Researcher: The site on this J domain-containing protein from Actinomycetes mixes nonpolar side chains with amides, charges and exposed backbone. How does a binder cover the greasy parts while leaving the polar groups with partners? The starting point is a 65-residue minibinder.

Target: MTSDITWYDVLGVLPGALPDEIAEAWQARKDALLPGAFKGAPPKVLSVADRARKAVDEAWSVLADPAARVAYDVDMGFRRPGEGLAPPSSEPSEPNPSLSDGWTVADEEALEPYPGRPSRVLVPDVGGLFFRACDYVAARAGLNLEPIRLTAHPMPVEGLVVGQAPAPGERVHRDSTLTVQLWHPPEPEDQ

Starting binder: SGYLYNQLIKKIFSAQGKSGTPSEAIEALEKLLKEFRKLEKENPEEVKKAIKEAEEWIDYYKKQQ

Here is the predicted structure of the unmutated complex.
């Protein structure tokens, strides 16, 4: 599994999402990304908004088509629909072993020989995602998210990520900060 | 590697986050541009990208005044 952005991330839904949830998420992003919502924005923001509109439509074209979605899920290594949201078996499933404070940061030497928890992680490309999806993606990548707001008031629509540091594809230490610029488009007036 | 570009972009982001008005953002970014231009001779490609971004944001903020 790579740290690449998925079509589910683009729509801000989980891989086990129901078709109605996907349609709802798609429509909400289409509304927030209407071209009029970015009138007067800097070229960088307009460019990201255009990429986001294209990404949202591509996500819809794949995830709304049952056959395309199955092929995508197999290619990405996702579980079959329904299994991705529930425990994988009918066997009694205890909660995950306690991840309480029995593991300490002071044991990094021991953790480096442990291949399931690498000390360096890849920075995902979060440009064009809305903040809530970005928060989930950062956590999945092993990064701490720091938002920088670019627009003052009001902020009725969830912020769109229009810039980031470090750049996508960089390798950084686990728990490094991913700083993102958030642009808050106004509420759509006409629909 | 792009390390310098990332550091310059973080300075732009920080300046924007600390500024409460367009005038404050312009002042902070113009101050950064003076520092960026000193670096351009040694790393022109990365520094020019950061300068362009700062200048585009300054232009935006001037229109908000």
């Amino acid at each position: 599994m790579t740290s690449d952005i998925t079509w589910y991330d683009v729509l801000g839904v989980l891989p086990g999402a129901l078709p109605d949830e996907i349609a709802e998420a798609w429509q909400a992003r289409k509304d927030a990304l209407l071209p009029g919502a970015f009138k007067g924005a800097p070229p960088k923001v307009l460019s990201v908004a255009d990429r986001a509109r294209k990404a949202v439509d591509e996500a819809w074209s794949v995830l709304a088509d049952p056959a395309a979605r199955v092929a995508y899920d197999v290619d990405m290594g996702f579980r079959r629909p329904g299994e991705g949201l529930a425990p994988p078996s009918s066997e009694p499933s205890e909660p995950n072993p306690s991840l309480s404070d029995g593991w300490t940061v002071a044991d990094e030497e021991a953790l480096e020989p442990y291949p399931g928890r690498p000390s360096r992680v890849l920075v995902p490309d979060v440009g064009g995602l809305f903040f809530r999806a970005c928060d989930y993606v950062a956590a999945r990548a092993g990064l701490n998210l720091e938002p920088i707001r670019l627009t003052a008031h009001p902020m009725p629509v969830e912020g769109l990520v229009v810039g980031q540091a470090p750049a996508p594809g960089e390798r950084v230490h686990r728990d490094s900060t991913l700083t993102v610029q958030l642009w808050h488009p106004p509420e759509p007036e006409d629909q | 590697s792009g390390y310098l570009y990332n550091q310059l972009i973080k300075k732009i982001f920080s300046a924007q986050g600390k500024s409460g008005t367009p005038s404050e953002a312009i002042e902070a970014l113009e101050k950064l541009l003076k520092e960026f231009r000193k670096l351009e001779k040694e790393n022109p490609e990365e520094v020019k990208k950061a300068i362009k971004e700062a200048e585009e944001w300054i232009d935006y903020y001037k229109k908000q005044q």

Modeller: We can compare each mutant with the running best, the leading design at that point. All structures and effects here come from computation, and none from laboratory measurement.

Researcher: What does F13A do in the binder's first helix?

Modeller: F13 lies against target strand residues G163, Q164, T179 and Q181. The mutation is predicted to be strongly deleterious. No reliable binding pose emerges, probably because a methyl group cannot cover the surface that the ring does.

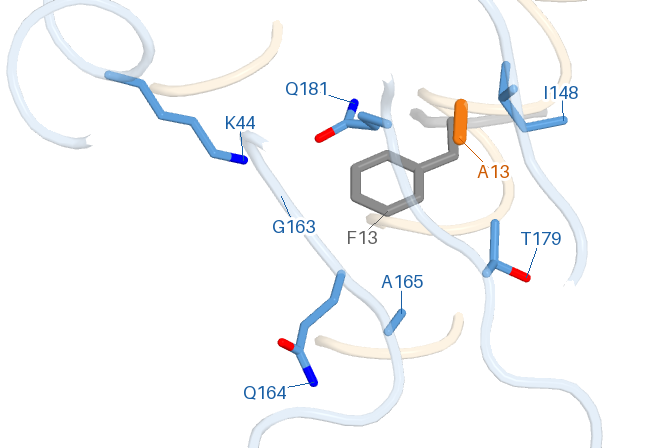
F13A near target G163, Q164, T179 and Q181, with the old side chain gray, the new one orange and target residues blue. Only one of the repeated predictions is pictured each time, with dashes for its possible hydrogen bonds; the description keeps to bonds found in a majority of the models.

Researcher: And F13M?

Modeller: Replacing the same ring with methionine is predicted to be neutral, so F13 stays. M13 touches target I148, Q164, A165, T179, V180 and Q181, while binder N6 loses its hydrogen bond to the target's A167 backbone. A flexible nonpolar chain seems an adequate substitute for the ring.

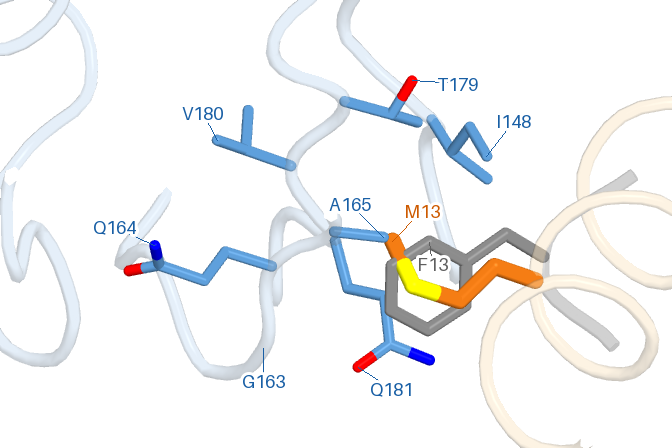
F13M among target I148, Q164, A165, T179, V180 and Q181.

Researcher: What about Q16E, further along that helix?

Modeller: Q16 rests on target L150 and hydrogen-bonds to target Q181. The modelled interaction gets weaker. E16 keeps both contacts, so they do not explain the loss, though partly burying a charge beside leucine may be costly.

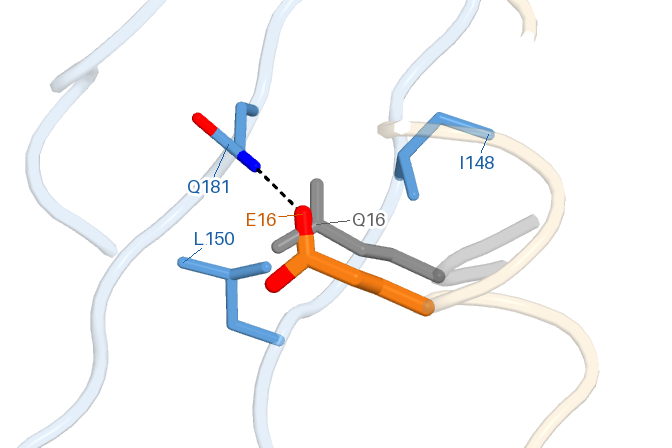
Q16E beside target I148, L150 and Q181.

Researcher: How does F13I fare?

Modeller: This again replaces the ring over target G163, Q164, T179 and Q181. It is predicted to be beneficial and becomes the running best. I13 retains those contacts except T179. Binder N6 now leans on target A167 but loses its hydrogen bonds to A167 and E170, and binder W57 leaves target W183. A compact branched chain may fit better, although the contacts alone do not explain the gain.

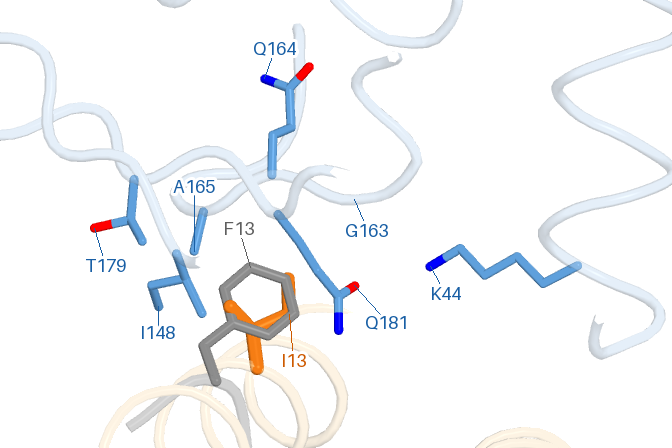
F13I against target G163, Q164, T179 and Q181.

Researcher: With I13 in place, what does E53H do?

Modeller: E53, in the binder's third helix, lies against target K44 and forms a salt bridge with it. The modelled interaction gets much weaker, and the binder cannot be placed with confidence. Histidine, being mostly uncharged, presumably cannot replace the carboxylate's attraction to lysine.

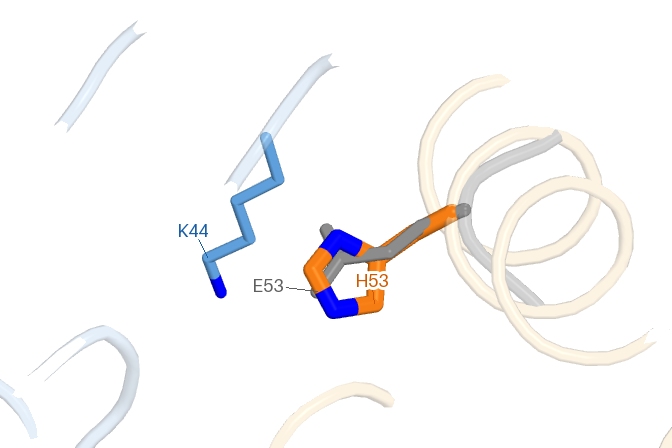
E53H laid onto the earlier design's pose, beside target K44.

Researcher: What happens with I13R+E53L+Y60F?

Modeller: I13 covers target G163, Q164 and Q181, E53 pairs with target K44, and Y60 in the third helix meets target P42 and W183. The combination is predicted to be severely deleterious, with no dependable pose. It puts a charge at a packing position and removes both an acid and a hydroxyl, so the blame cannot be apportioned.

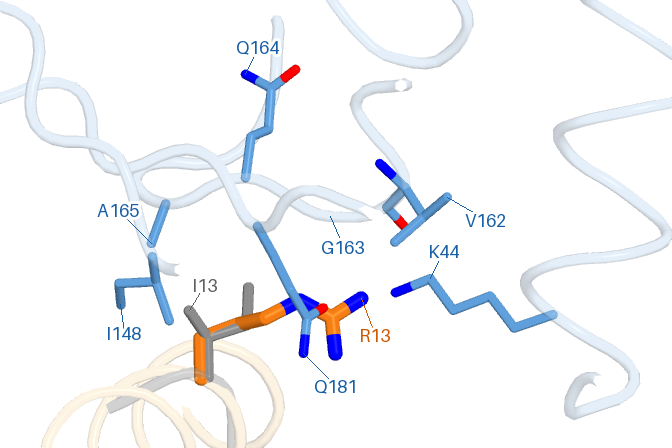
I13R laid onto the earlier design's pose, near target I148, G163, Q164 and Q181.

Researcher: And K10F+E53N+Y60L?

Modeller: K10, in the first helix, touches target A165, while E53 meets target K44 and Y60 meets target P42 and W183. Here the modelled interaction gets far weaker, and no convincing complex forms. Losing the salt bridge is a plausible cause, but the added ring at 10 or the lost ring at 60 could contribute.

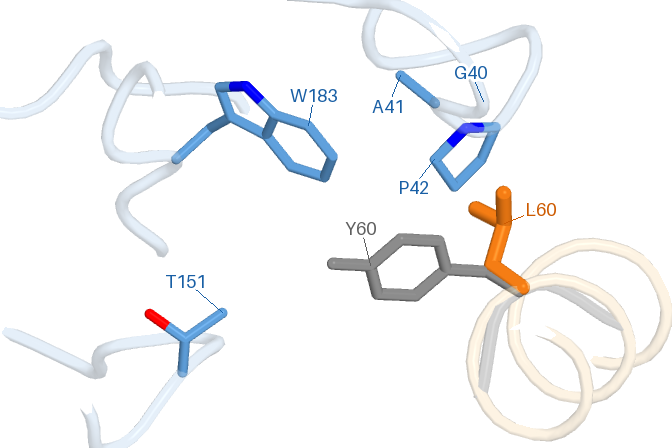
Y60L laid onto the earlier design's pose, near target G40, A41, P42 and W183.

Researcher: What does S19A change?

Modeller: S19 sits in a binder loop without lasting target contact. The prediction is neutral, and serine stays. Alanine finds no partner either, suggesting that the hydroxyl matters little.

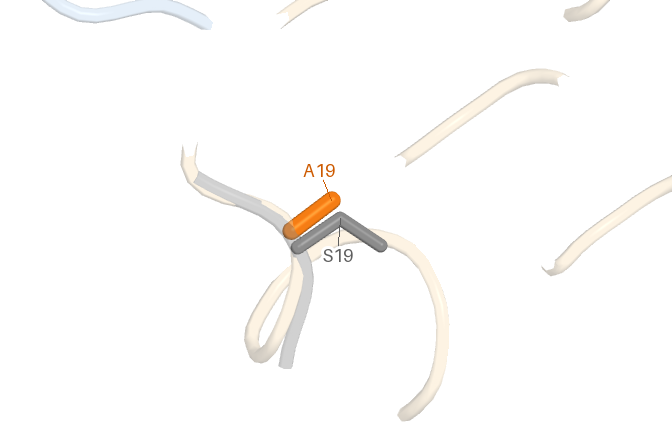
S19A, with no target residue close enough to draw.

Researcher: How about G2N?

Modeller: G2, in a loop at the binder's amino terminus, has no stable partner on the target. The modelled interaction is essentially unchanged, so the mutation is not kept. Asparagine also stays unengaged, which probably explains the result.

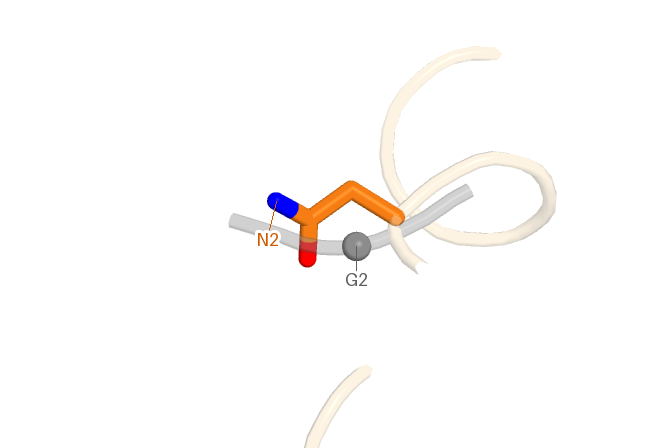
G2N, with no target residue within drawing distance.

Researcher: What comes of K10Q+I13L+E56Q?

Modeller: K10 touches target A165, I13 covers target G163, Q164 and Q181, and E56 in the third helix rests on target P43. This mutant is predicted to be deleterious. Q10 and Q56 preserve their contacts, while L13 trades G163 for A165. Leucine's different branching might matter, but so might either lost charge.

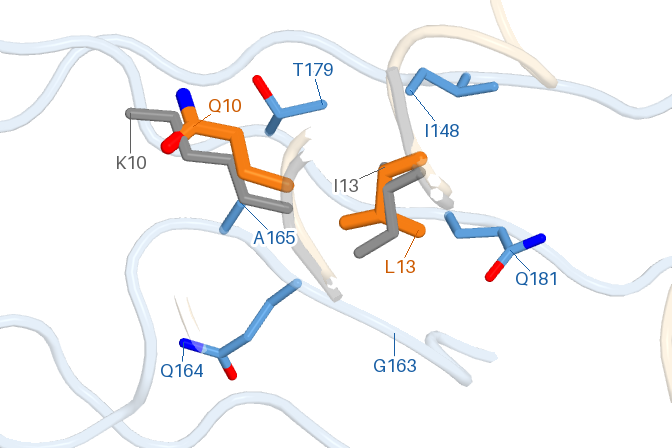
I13L and K10Q near target G163, Q164, A165 and Q181.

Researcher: And K63R, near the end of the third helix?

Modeller: K63 makes no persistent target contact. Arginine is predicted to be neutral and is not adopted. It does hydrogen-bond to the target's G40 backbone, but that bond may gain little over bonding to water.

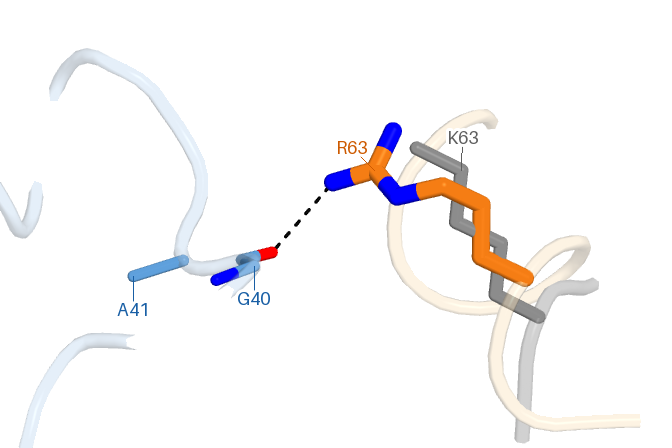
K63R beside target G40 and A41.

Researcher: What does I13L+G17S+E56S do?

Modeller: I13 sits on target G163, Q164 and Q181, G17 in the same helix grazes target I148, and E56 meets target P43. The modelled interaction gets weaker. L13 shifts to target I148, Q164 and A165, S17 settles against I148, and S56 only brushes target P42 and P43. Binder W57 gains target V162, and binder Y61 gains target L150. These additions may not offset the packing lost at 13 and 56, but no mutation is isolated.

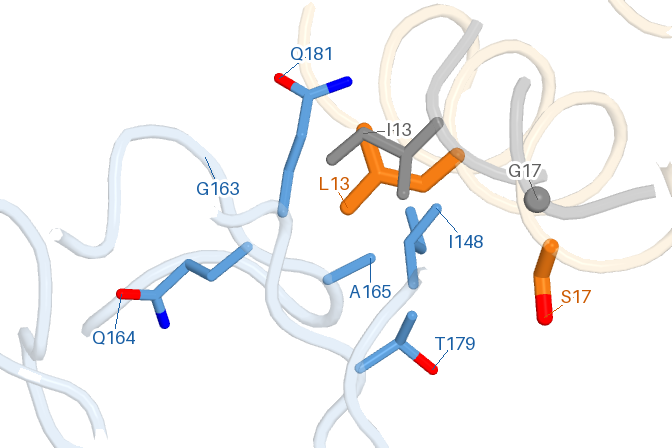
I13L and G17S near target I148, Q164, A165 and Q181.

Researcher: What about N43H in the binder?

Modeller: This loop asparagine has no regular contact with the target. A neutral effect is predicted, and N43 remains. Histidine likewise finds no partner, so the position probably contributes little to the interface.

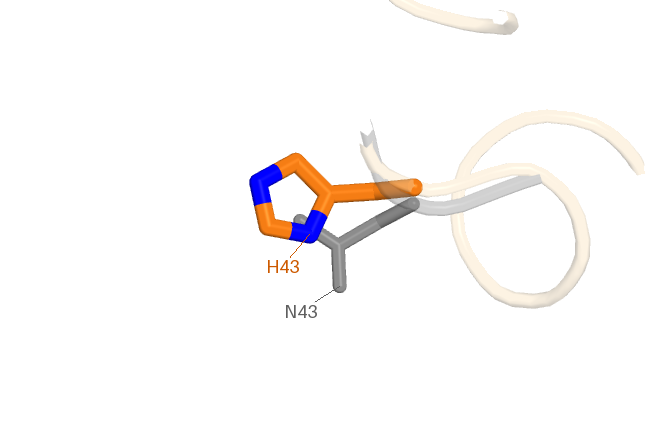
N43H, with no target residue near enough to show.

Researcher: How does G2N+K11A+K63R fare?

Modeller: None of the old residues, including K11 in the first helix, holds a steady target contact. The modelled interaction gets stronger, and all three mutations join I13 in the running best. N2 skims target E170, R63 bonds to the target's G40 backbone, and A11 stays unengaged. The pose shifts: binder N6 exchanges packing on target A167 for packing on P166 and a bond to the A167 backbone, binder I13 gains target I148, and binder K10 loosens from target A165. Since G2N and K63R are each predicted to be neutral alone, the gain may come from K11A or from the combination.

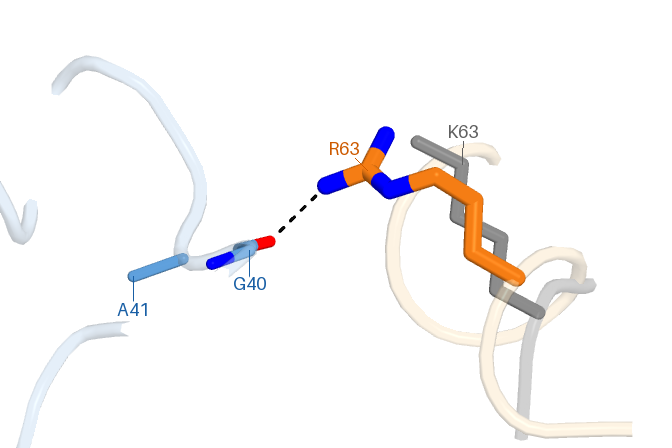
K63R next to target G40 and A41.

Researcher: On that background, what does I12M do?

Modeller: I12 is in the first helix but makes no sustained target contact. The mutation is predicted to be neutral, so isoleucine stays. Methionine does not engage the target either, and probably serves as a similar nonpolar filler.

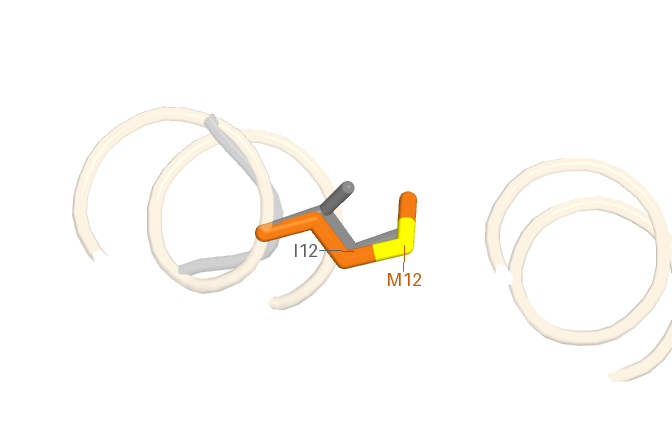
I12M, with no target residue close enough to appear.

Researcher: And Q16Y?

Modeller: Q16 hydrogen-bonds to target Q181. With tyrosine, the modelled interaction gets much weaker. Y16 lies against target L150 but loses the bond, suggesting that a bulky ring cannot stand in for a well-placed amide.

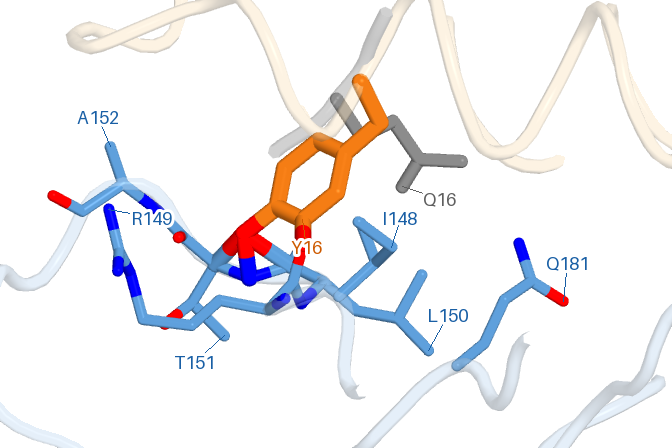
Q16Y near target I148, L150, A152 and Q181.

Researcher: What happens with N2L+K10L+E53M?

Modeller: N2 lightly touches target E170, K10 grazes target E146, A165 and T179, and E53 forms the salt bridge to target K44. The set is predicted to be strongly deleterious. L2 packs against E170 and L10 against A165 and T179, but M53 disengages. Binder I13 also loses target Q164, and binder Y61 loses target T151. The missing salt bridge is a likely contributor, given E53H, though the leucines may share responsibility.

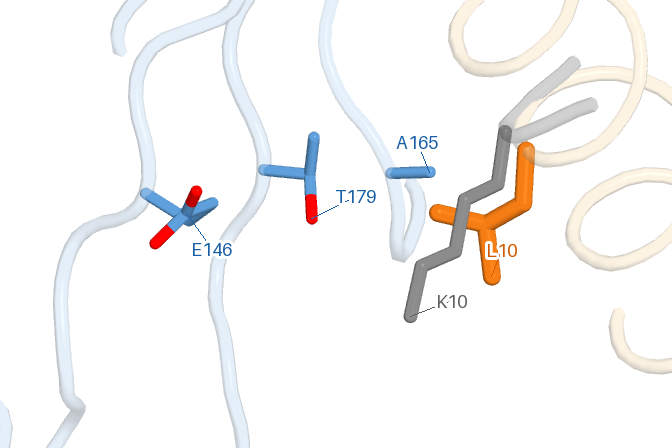
K10L beside target E146, A165 and T179.

Researcher: What about I13K?

Modeller: I13 now nestles against target I148, Q164 and Q181. Lysine is predicted to be highly deleterious, leaving no trustworthy pose. Its charge would probably have to shed water at a spot suited to nonpolar packing.

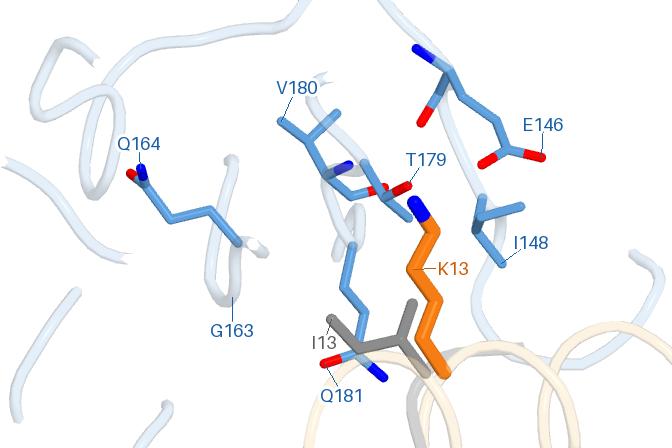
I13K laid onto the earlier design's pose, near target E146, I148, Q164 and Q181.

Researcher: Which design comes out best overall?

Modeller: The one carrying G2N+K11A+F13I+K63R. Its modelled interaction is much stronger than the starting design's, and its interface is predicted with confidence.

Final binder: SNYLYNQLIKAIISAQGKSGTPSEAIEALEKLLKEFRKLEKENPEEVKKAIKEAEEWIDYYKRQQ

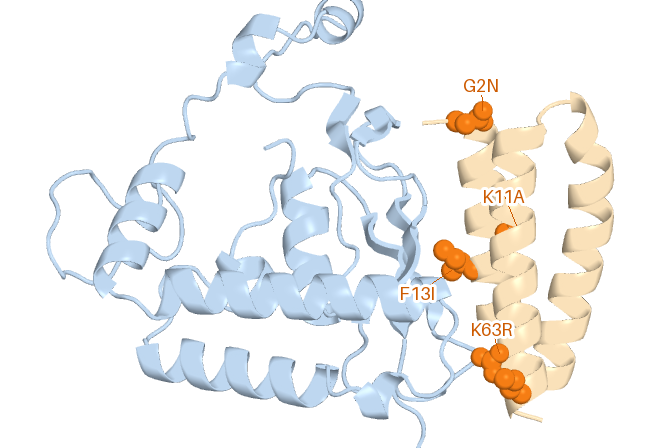
The whole final complex, with the target pale blue, the binder pale orange and side chains that differ from the start as orange spheres.

Researcher: What does this target want from a binder?

Modeller: In the first helix, the predictions favor a sizeable nonpolar side chain at 13 against target I148, Q164 and Q181, with isoleucine ahead of phenylalanine and methionine. They also favor a neutral amide at 16 bonding to target Q181 and, in the third helix, an acid at 53 facing target K44.

The final model also has binder W57 and Y60 covering target P42, L150 and W183, with E56 on target P43 and Y61 on target T151. Binder N6, R63 and the S19 backbone bond to the target backbone at A167, G40 and A152, respectively. No mutant shows that any of these contacts is individually required.

The predictions argue against alanine or lysine at 13, glutamate or tyrosine at 16, and giving up the acid at 53. Single changes at positions without target contacts make little difference, and extra contacts alone do not ensure a stronger modelled interaction.